# Designing a minibinder against a peroxiredoxin

The target is a peroxiredoxin from Pseudomonadota.

Target sequence: MSNITKVLTTGKTRTTGTIGNNGAIFAGAHDGKLDIHLTAPGNPAIAEYNFGAVEAHPTAEQLFAGAWSACYSGAVGIVAKQMKVALPADTAVEIEVDLGMGGSDYYIQARITLTARGIDPEVADAIAHGADAICPYSKAVKGNIDVVLTTVTA

Starting binder: MSIEDIEWLINEAKAALKVLEGLLEEVRKNGGKGMLSEEKLENMIKILEEVKEEYEEELKAKKASS

Computed backbone of the complex, before any changes:
């Protein structure tokens, strides 16, 4: 059961093609530093200056979802290899991170979707759950966040 | 898991720590307001450090048995 009764915002990302690294989020981190400037969606006081360029800065939810999605994608590759399953070239991971309220407390919750078209559904489920079991982000949030894991094979 | 897979997972845990530390820094600059509280981010960082250590021990054990 989710602790959230009111969703305030959602960050969604999609990772394709590159196992363990969605280059769109972490490309160019050459000195090992991560310089994060966050956008506050729905805040009109900062909308023009922070959004004049296309998505100049991510929301916290988008950043977290993207990093998780890249990591989870690599875990999917590891598990598929262990199971000797060839994943389709268009395999994709989507992660949505909701920020919401439950009572006076802030919570996040997540939805993970693994799309592996043409893979037997039971095999795709095993891969998705195996990835959830080894992904460091998934392990870090266990017990703190409600996560719904879905596979799409059609 | 292979030695290479465990090494990759350790590196992802290190990267995840950098992400969460960056988020924590931003929350501290924003008066403790953000998608997660300072306390929750600190707890997730602690858990990630433990996860990294667990994989490091697994790697050590696997190298010792090979």
């Amino acid at each position: 059961m989710s602790n959230i009764t009111k969703v305030l915002t959602t960050g969604k990302t999609r990772t394709t093609g590159t196992i363990g690294n969605n280059g769109a989020i972490f490309a160019g981190a050459h000195d090992g530093k991560l310089d994060i400037h966050l956008t506050a969606p729905g805040n009109p006081a900062i909308a023009e200056y922070n959004f004049g360029a296309v998505e100049a800065h991510p929301t916290a939810e988008q950043l977290f979802a993207g990093a998780w999605s890249a990591c989870y994608s690599g875990a999917v590759g590891i598990v598929a290899k262990q199971m000797k399953v060839a994943l389709p070239a268009d395999t994709a991971v989507e992660i949505e991170v909701d920020l919401g309220m439950g009572g006076s407390d802030y919570y996040i919750q997540a939805r993970i979707t693994l799309t592996a078209r043409g893979i037997d559904p039971e095999v795709a489920d095993a891969i998705a759950h195996g990835a959830d079991a080894i992904c460091p982000y998934s392990k870090a949030v266990k017990g703190n966040i409600d996560v719904v894991l879905t596979t799409v094979t059609a | 898991m292979s030695i290479e897979d465990i090494e990759w997972l350790i590196n992802e845990a290190k990267a995840a720590l950098k992400v969460l530390e960056g988020l924590l820094e931003e929350v501290r600059k924003n008066g403790g307001k953000g998608m997660l509280s300072e306390e929750k981010l600190e707890n997730m960082i602690k858990i990630l450090e433990e996860v990294k250590e667990e994989y490091e021990e697994e790697l050590k054990a696997k190298k010792a048995s090979s």

Every structure and change in binding described here is predicted by computation, not measured.

## 1. M35I, V51I and Y55L

Are M35I, V51I and Y55L predicted to raise, lower or preserve binding relative to our first reference, the starting binder? They lower it sharply.

The binder's loop residue Met35 lies against target Ala60, Glu61, Phe64 and Ile108. In its second helix, Val51 meets target Pro136 and Lys139, and Tyr55 hydrogen-bonds to the backbone of target Ile134. Leucine cannot make that bond, but without a reliable pose we cannot single out a cause.

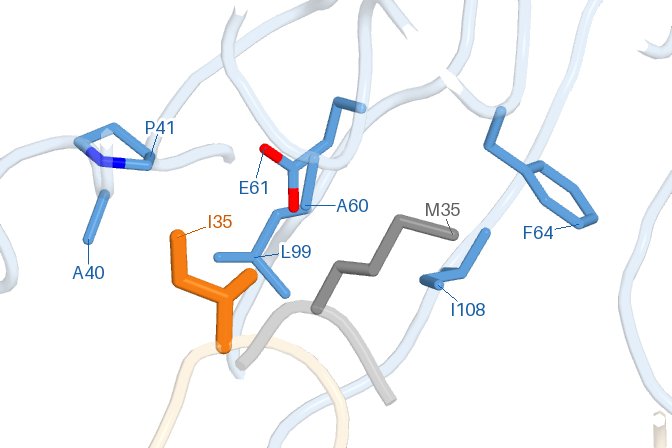
M35I near target Ala60, Glu61, Phe64 and Ile108, with the old side chain gray, the new one orange and target residues blue. In every panel, a dashed line is a polar contact in that particular model; the text counts only contacts that most of the models share.

## 2. D5N, E12V and L48I

Does the model tolerate D5N, E12V and L48I without loss of affinity? No, the predicted loss is large.

In the binder's first helix, Asp5 forms a salt bridge with target Lys81, and Glu12 touches target Cys71 and Pro136. Binder Leu48 covers target Pro136 and Ala140. The new pose is uncertain, but asparagine removes a charge, and β-branched valine and isoleucine suit helices less well, so each could contribute.

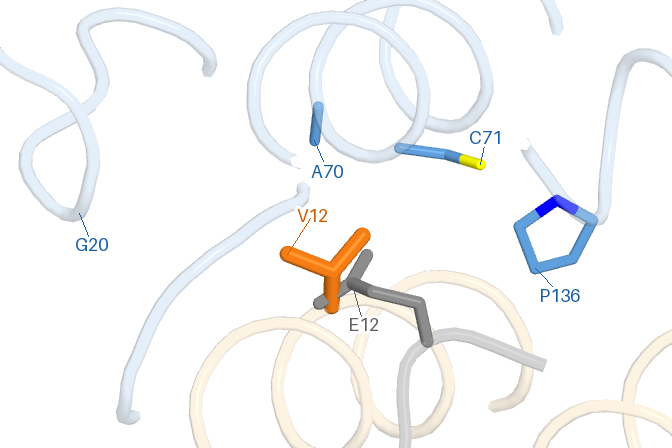
E12V beside target Cys71 and Pro136.

## 3. L23E, M35L and K40L

With L23E, M35L and K40L, is predicted binding better, worse or the same? Much worse.

Binder Leu23 rests on target Leu63, where glutamate would set a charge against a hydrocarbon side chain. M35L reshapes the loop's contact, while binder Lys40 has no consistent partner to lose. The charge is a plausible culprit, though no dependable pose supports this.

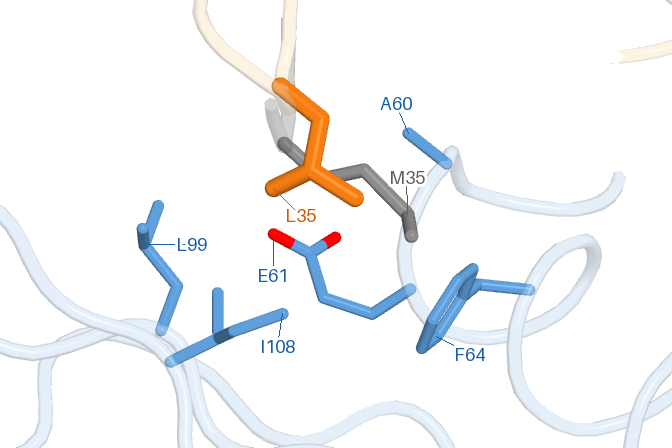
M35L among target Ala60, Glu61, Phe64 and Ile108.

## 4. A15L, K18R and M44Q

Do A15L, K18R and M44Q make a stronger or a weaker predicted binder? A far weaker one.

Binder Ala15 only grazes target Tyr137, as binder Lys18 does target Gly32 and Leu34. Binder Met44 sits on target Phe64, whose ring may be less suited to polar glutamine. The model cannot place this design reliably, so that remains an inference.

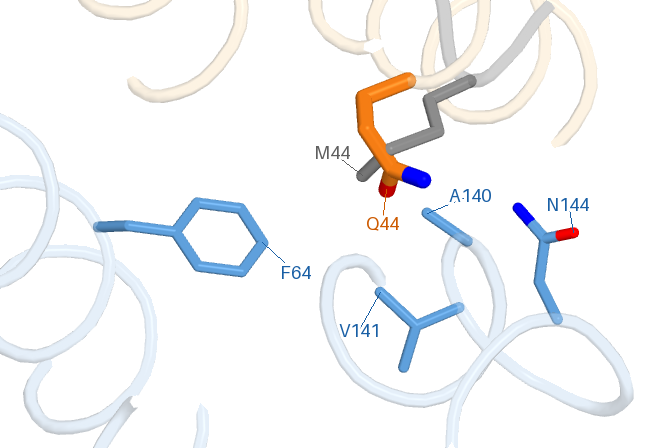
M44Q near target Phe64, Ala140 and Val141.

## 5. V19P

Should we expect V19P to raise, lower or preserve binding? It lowers predicted binding.

Binder Val19 contacts target Phe26, Leu34 and Ala67. Proline keeps Ala67 and picks up Leu63, but leaves the other two. Binder Leu23 also loses target Leu63, and binder Met35 loses target Glu61. Proline lacks the amide hydrogen that a helix needs, so distortion of the first helix could explain these wider changes.

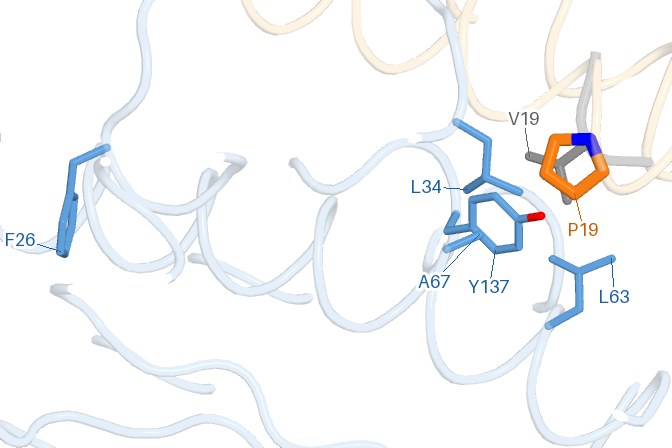
V19P amid target Phe26, Leu34, Leu63 and Ala67.

## 6. L9F, E12Q and V19A

Can the binder take L9F, E12Q and V19A and keep its predicted affinity? No, it falls steeply.

Binder Leu9 fits against target Ile78 and Ile134, where a ring might be crowded. Glutamine neutralizes binder position 12, and alanine shortens the reach of position 19. No trustworthy pose emerges, and the effects cannot be separated.

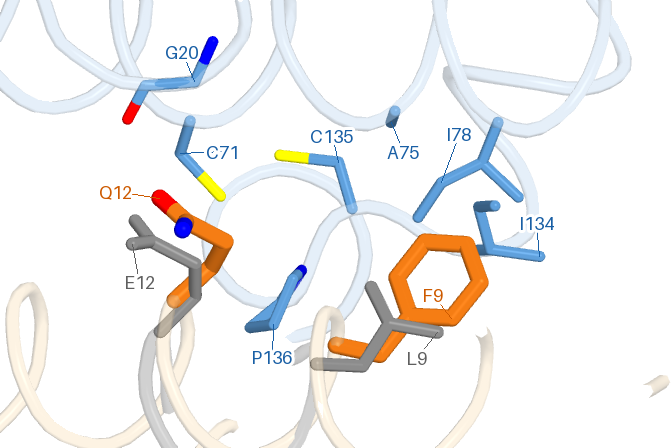
L9F and E12Q, laid onto the earlier design's pose, near target Cys71, Ile78, Ile134 and Pro136.

## 7. V51I

Is V51I alone predicted to be better than the reference, worse or the same? Worse.

Isoleucine adds just one carbon where binder Val51 meets target Pro136 and Lys139, yet the pose becomes uncertain. Perhaps there is little spare room here. This replacement may account for part of the loss in design 1.

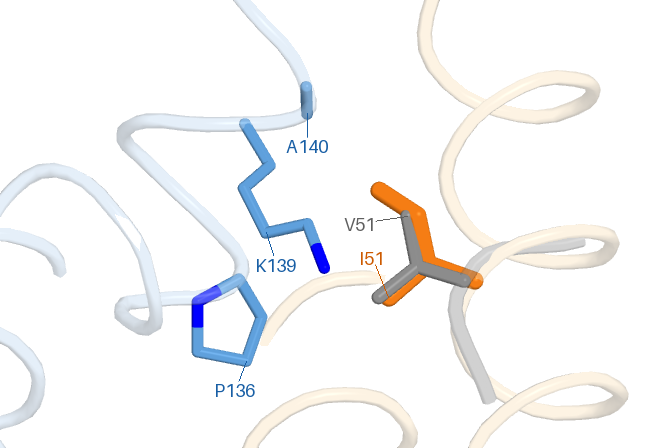
V51I facing target Pro136, Lys139 and Ala140.

## 8. W8Y

Which describes W8Y in the model, a stronger binder or a weaker one? Neither; it is about equivalent.

Binder Trp8 spreads over target Gly20, Cys71, Gly74 and Ile78. Tyrosine keeps only Gly74 but hydrogen-bonds to the backbone of target Ala70. Elsewhere, binder Leu36 reaches target Phe64, and binder Lys40 and Asn43 hydrogen-bond to target Asn144. Gains and losses seem to balance, and the starting binder remains the reference.

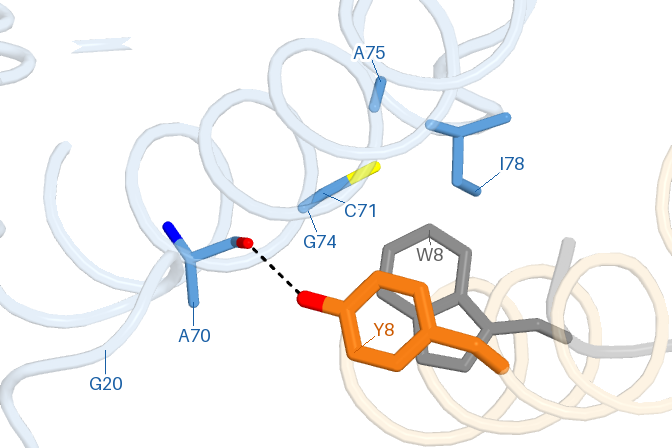
W8Y over target Ala70, Cys71, Gly74 and Ile78.

## 9. A16L, L23V and M44V

Do A16L, L23V and M44V raise, lower or preserve predicted binding? They lower it greatly.

Binder Ala16 lies against target Tyr137, where leucine may be too bulky. The valines shorten the binder side chains that reach target Leu63 and Phe64. Crowding and lost packing are both possible, and there is no reliable pose to distinguish them.

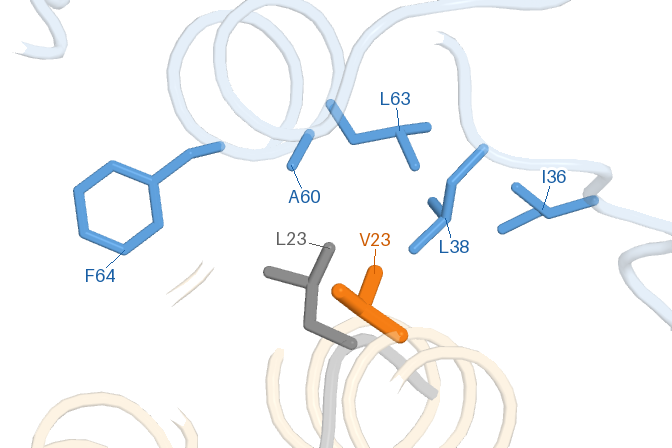
L23V near target Ala60, Leu63 and Phe64.

## 10. D5Y

Is D5Y tolerated without loss of computed affinity? No, the loss is severe.

Binder Asp5 touches target Ile78 while pairing with target Lys81. Tyrosine cannot form that salt bridge and needs much more room. Although the resulting pose is uncertain, this single replacement suggests that a small acidic residue suits the site.

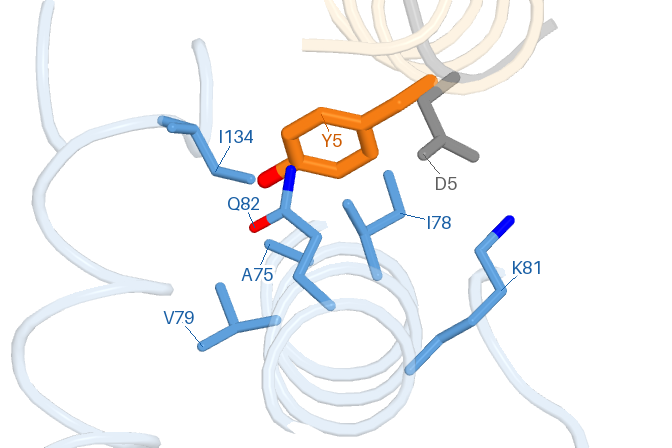
D5Y, laid onto the earlier design's pose, beside target Ile78, Lys81 and Gln82.

## 11. L48F

Does L48F leave predicted binding better, worse or the same? Far worse.

Binder Leu48 nestles against target Pro136 and Ala140, and with phenylalanine the model finds no convincing pose. Both side chains are hydrophobic, so shape probably matters: a rigid ring may not fit so close to this target helix.

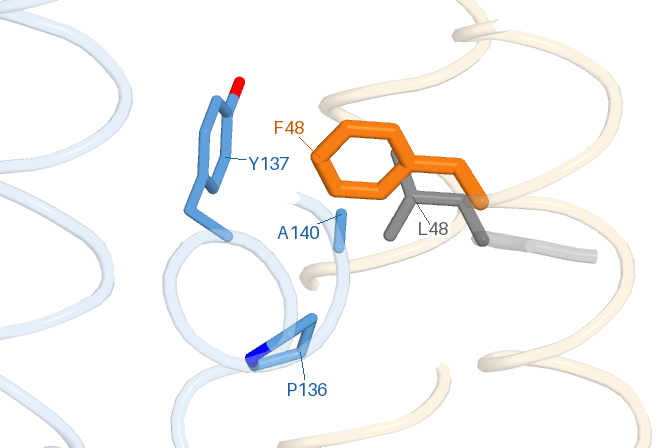
L48F against target Pro136, Tyr137 and Ala140.

## 12. A16Q and L23M

Would you expect a stronger or a weaker binder from A16Q and L23M? The prediction is a weaker one.

Glutamine lengthens the binder side chain facing target Tyr137, and methionine offers target Leu63 a more flexible partner. The pose is again unreliable. Both designs that enlarge binder Ala16 lose ground, hinting at tight space, but both also alter position 23.

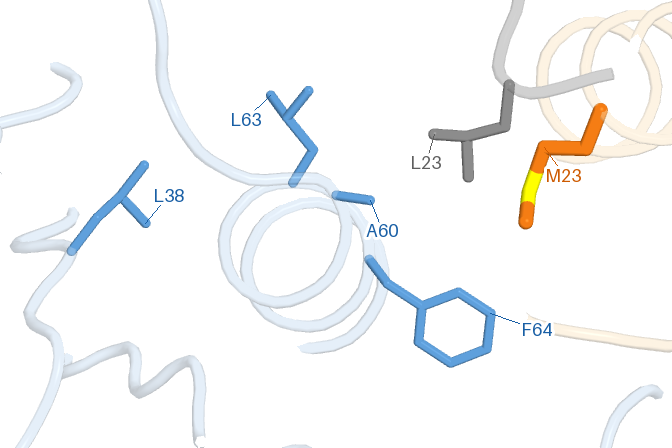
L23M beside target Ala60, Leu63 and Phe64.

## 13. W8F, G34F and M35I

Are W8F, G34F and M35I predicted to raise, lower or preserve binding? They raise it.

Binder Phe8 retains target Gly74 and Ile78, giving up Gly20 and Cys71. In the binder's loop, Phe34 reaches target Ala60, where glycine had no lasting contact, and Ile35 keeps target Ala60, Glu61 and Ile108 but leaves Phe64. Binder Lys40 and Asn43 gain hydrogen bonds to target Asn144, and binder Met44 gains target Ala140, while binder Leu23 loses target Leu63.

Added loop packing may help, but no replacement is isolated. M35I, also present in design 1, evidently can belong to an improved design. All three carry forward into the new reference.

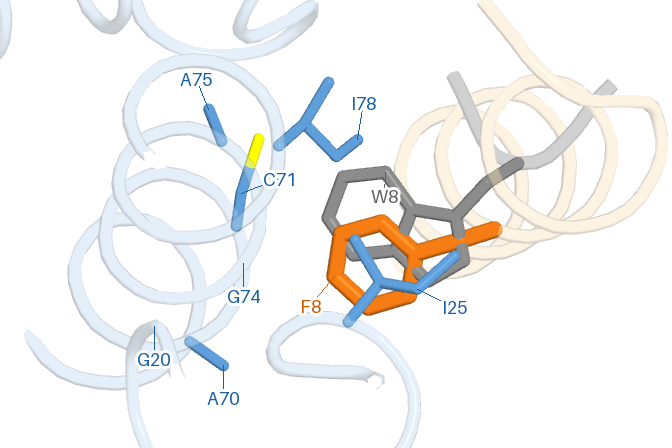
W8F above target Cys71, Gly74 and Ile78.

## 14. M1Y and D5E

Does the new reference tolerate M1Y and D5E without losing predicted affinity? No, it loses a great deal.

At the binder's N-terminus, Met1 touches target Ile78, and tyrosine adds target Gln82 and Ile134. Binder Glu5 preserves both the Ile78 contact and the salt bridge to target Lys81. Binder Met44 slips off target Ala140, but these contacts hardly explain so large a drop.

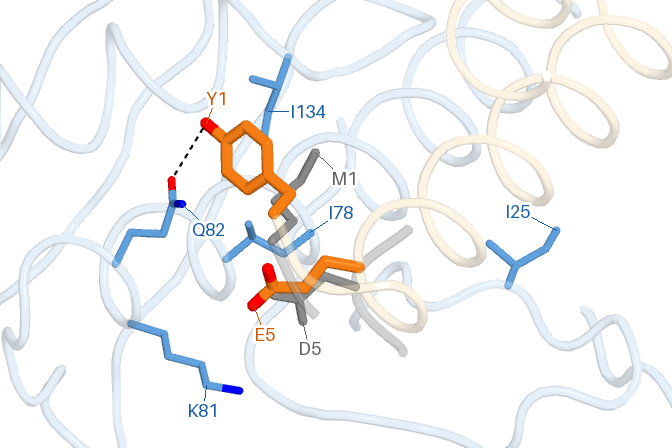
D5E and M1Y around target Ile78, Lys81, Gln82 and Ile134.

## 15. E12M

Is the E12M design modelled as better, worse or the same? About the same.

In the reference, binder Glu12 touches target Cys71. Methionine keeps that contact and adds target Phe26. The charge therefore seems dispensable, yet the extra hydrophobic contact brings no clear benefit. The replacement is not kept.

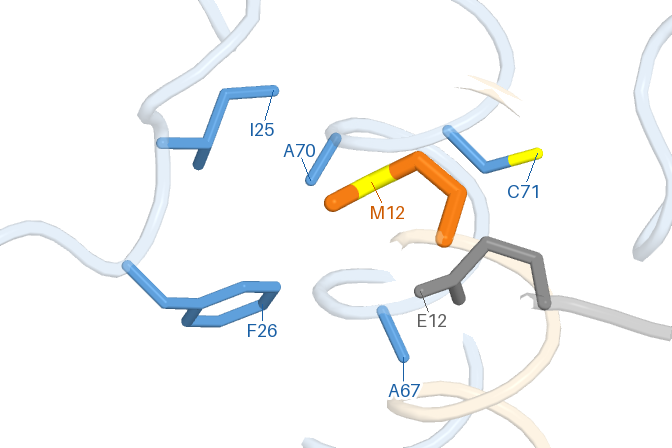
E12M near target Phe26 and Cys71.

## 16. M1Y

Does M1Y alone give a stronger or a weaker predicted binder? A weaker one.

Binder Tyr1 again extends beyond target Ile78 to Gln82 and Ile134, while binder Val19 loses target Ala67. A broader terminal contact need not mean a better overall fit. The drop is smaller than in design 14, suggesting that D5E adds a cost there despite keeping its salt bridge.

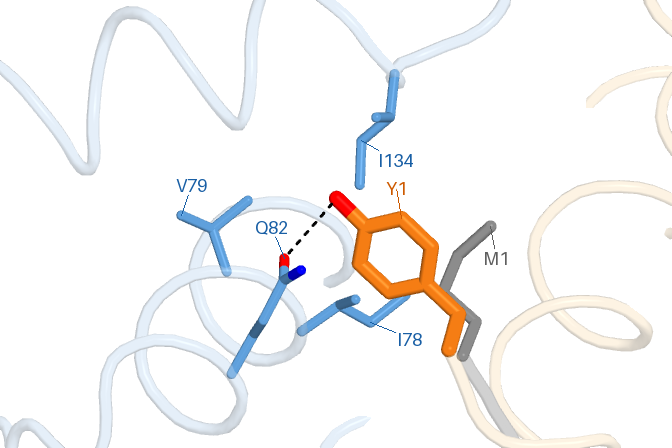
M1Y against target Ile78, Gln82 and Ile134.

## 17. I47T

Will I47T raise, lower or preserve computed binding? It raises it.

In the binder's second helix, threonine rests on target Ala140 just as isoleucine did, and binder Asn43 loses its hydrogen bond to target Asn144. These contacts do not explain the gain. A smaller, more polar side chain may simply suit a spot near target Lys139 and Asn144. I47T joins the reference.

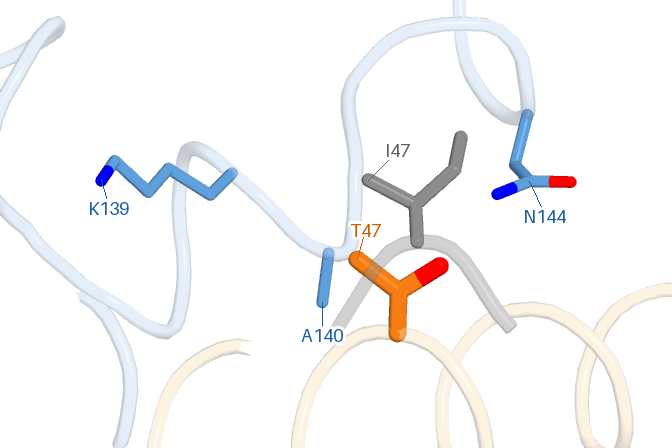
I47T beside target Lys139, Ala140 and Asn144.

## 18. A15G and L23F

Are A15G and L23F tolerated without loss of predicted affinity? Yes, and it even improves.

Binder Leu23 touches target Ala60 and Phe64 in this reference, whereas phenylalanine lies against Leu63 and Phe64. Binder position 15 stays marginal, brushing target Tyr137 instead of Gly32. Binder Glu12 gains target Pro136 as binder Leu9 loses it, and binder Val19 leaves target Leu63 and Ala67. Aromatic packing is a reasonable explanation, but the glycine's contribution cannot be separated. Both replacements are kept.

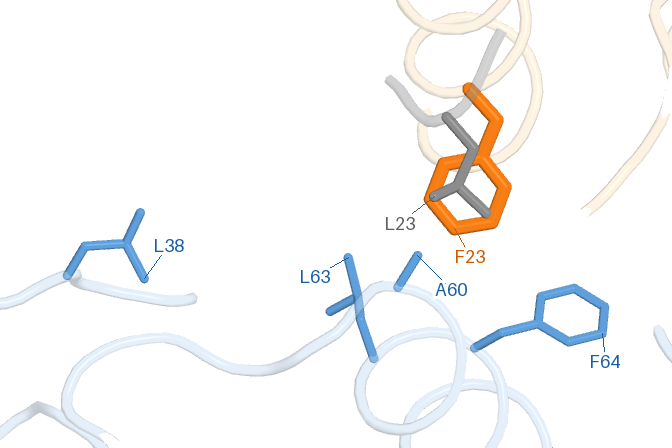
L23F next to target Ala60, Leu63 and Phe64.

## What this target wants from a binder

Design 18 is the best overall. It carries W8F, A15G, L23F, G34F, M35I and I47T, has a confidently modelled interface, and is predicted to bind far better than the starting binder.

Final binder: MSIEDIEFLINEAKGALKVLEGFLEEVRKNGGKFILSEEKLENMIKTLEEVKEEYEEELKAKKASS

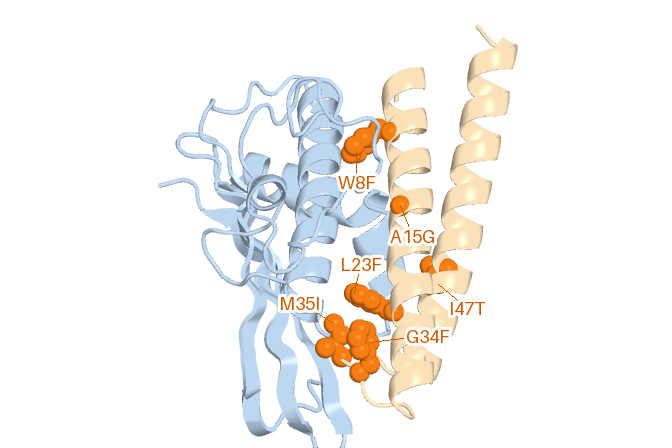
The final complex, with the target pale blue, the binder pale orange and side chains that differ from the start as orange spheres.

The predictions favor hydrophobic coverage of the target's Ala60, Leu63, Phe64 and Ile108 patch, supplied by binder Leu20, Phe23, Phe34, Ile35, Leu36 and Met44. The new rings at positions 23 and 34 belong to improved designs, though neither is tested alone.

Around target Gly74, Ile78 and Lys81, they favor binder Met1, a short acidic Asp5, an aromatic residue at position 8 and Leu9. Along target Pro136 to Ala140, they favor modest side chains: binder Ala13, Ala16, Thr47, Leu48 and Val51. Binder Lys40 and Tyr55 add hydrogen bonds to the target backbone at Asn144 and Ile134, while binder position 12 accepts glutamate or methionine.

The predictions argue against proline at binder position 19, tyrosine at 1 or 5, and enlarging Leu48 or Val51. On this target they favor side chains that fit the available space, and extra contacts alone do not promise a better design.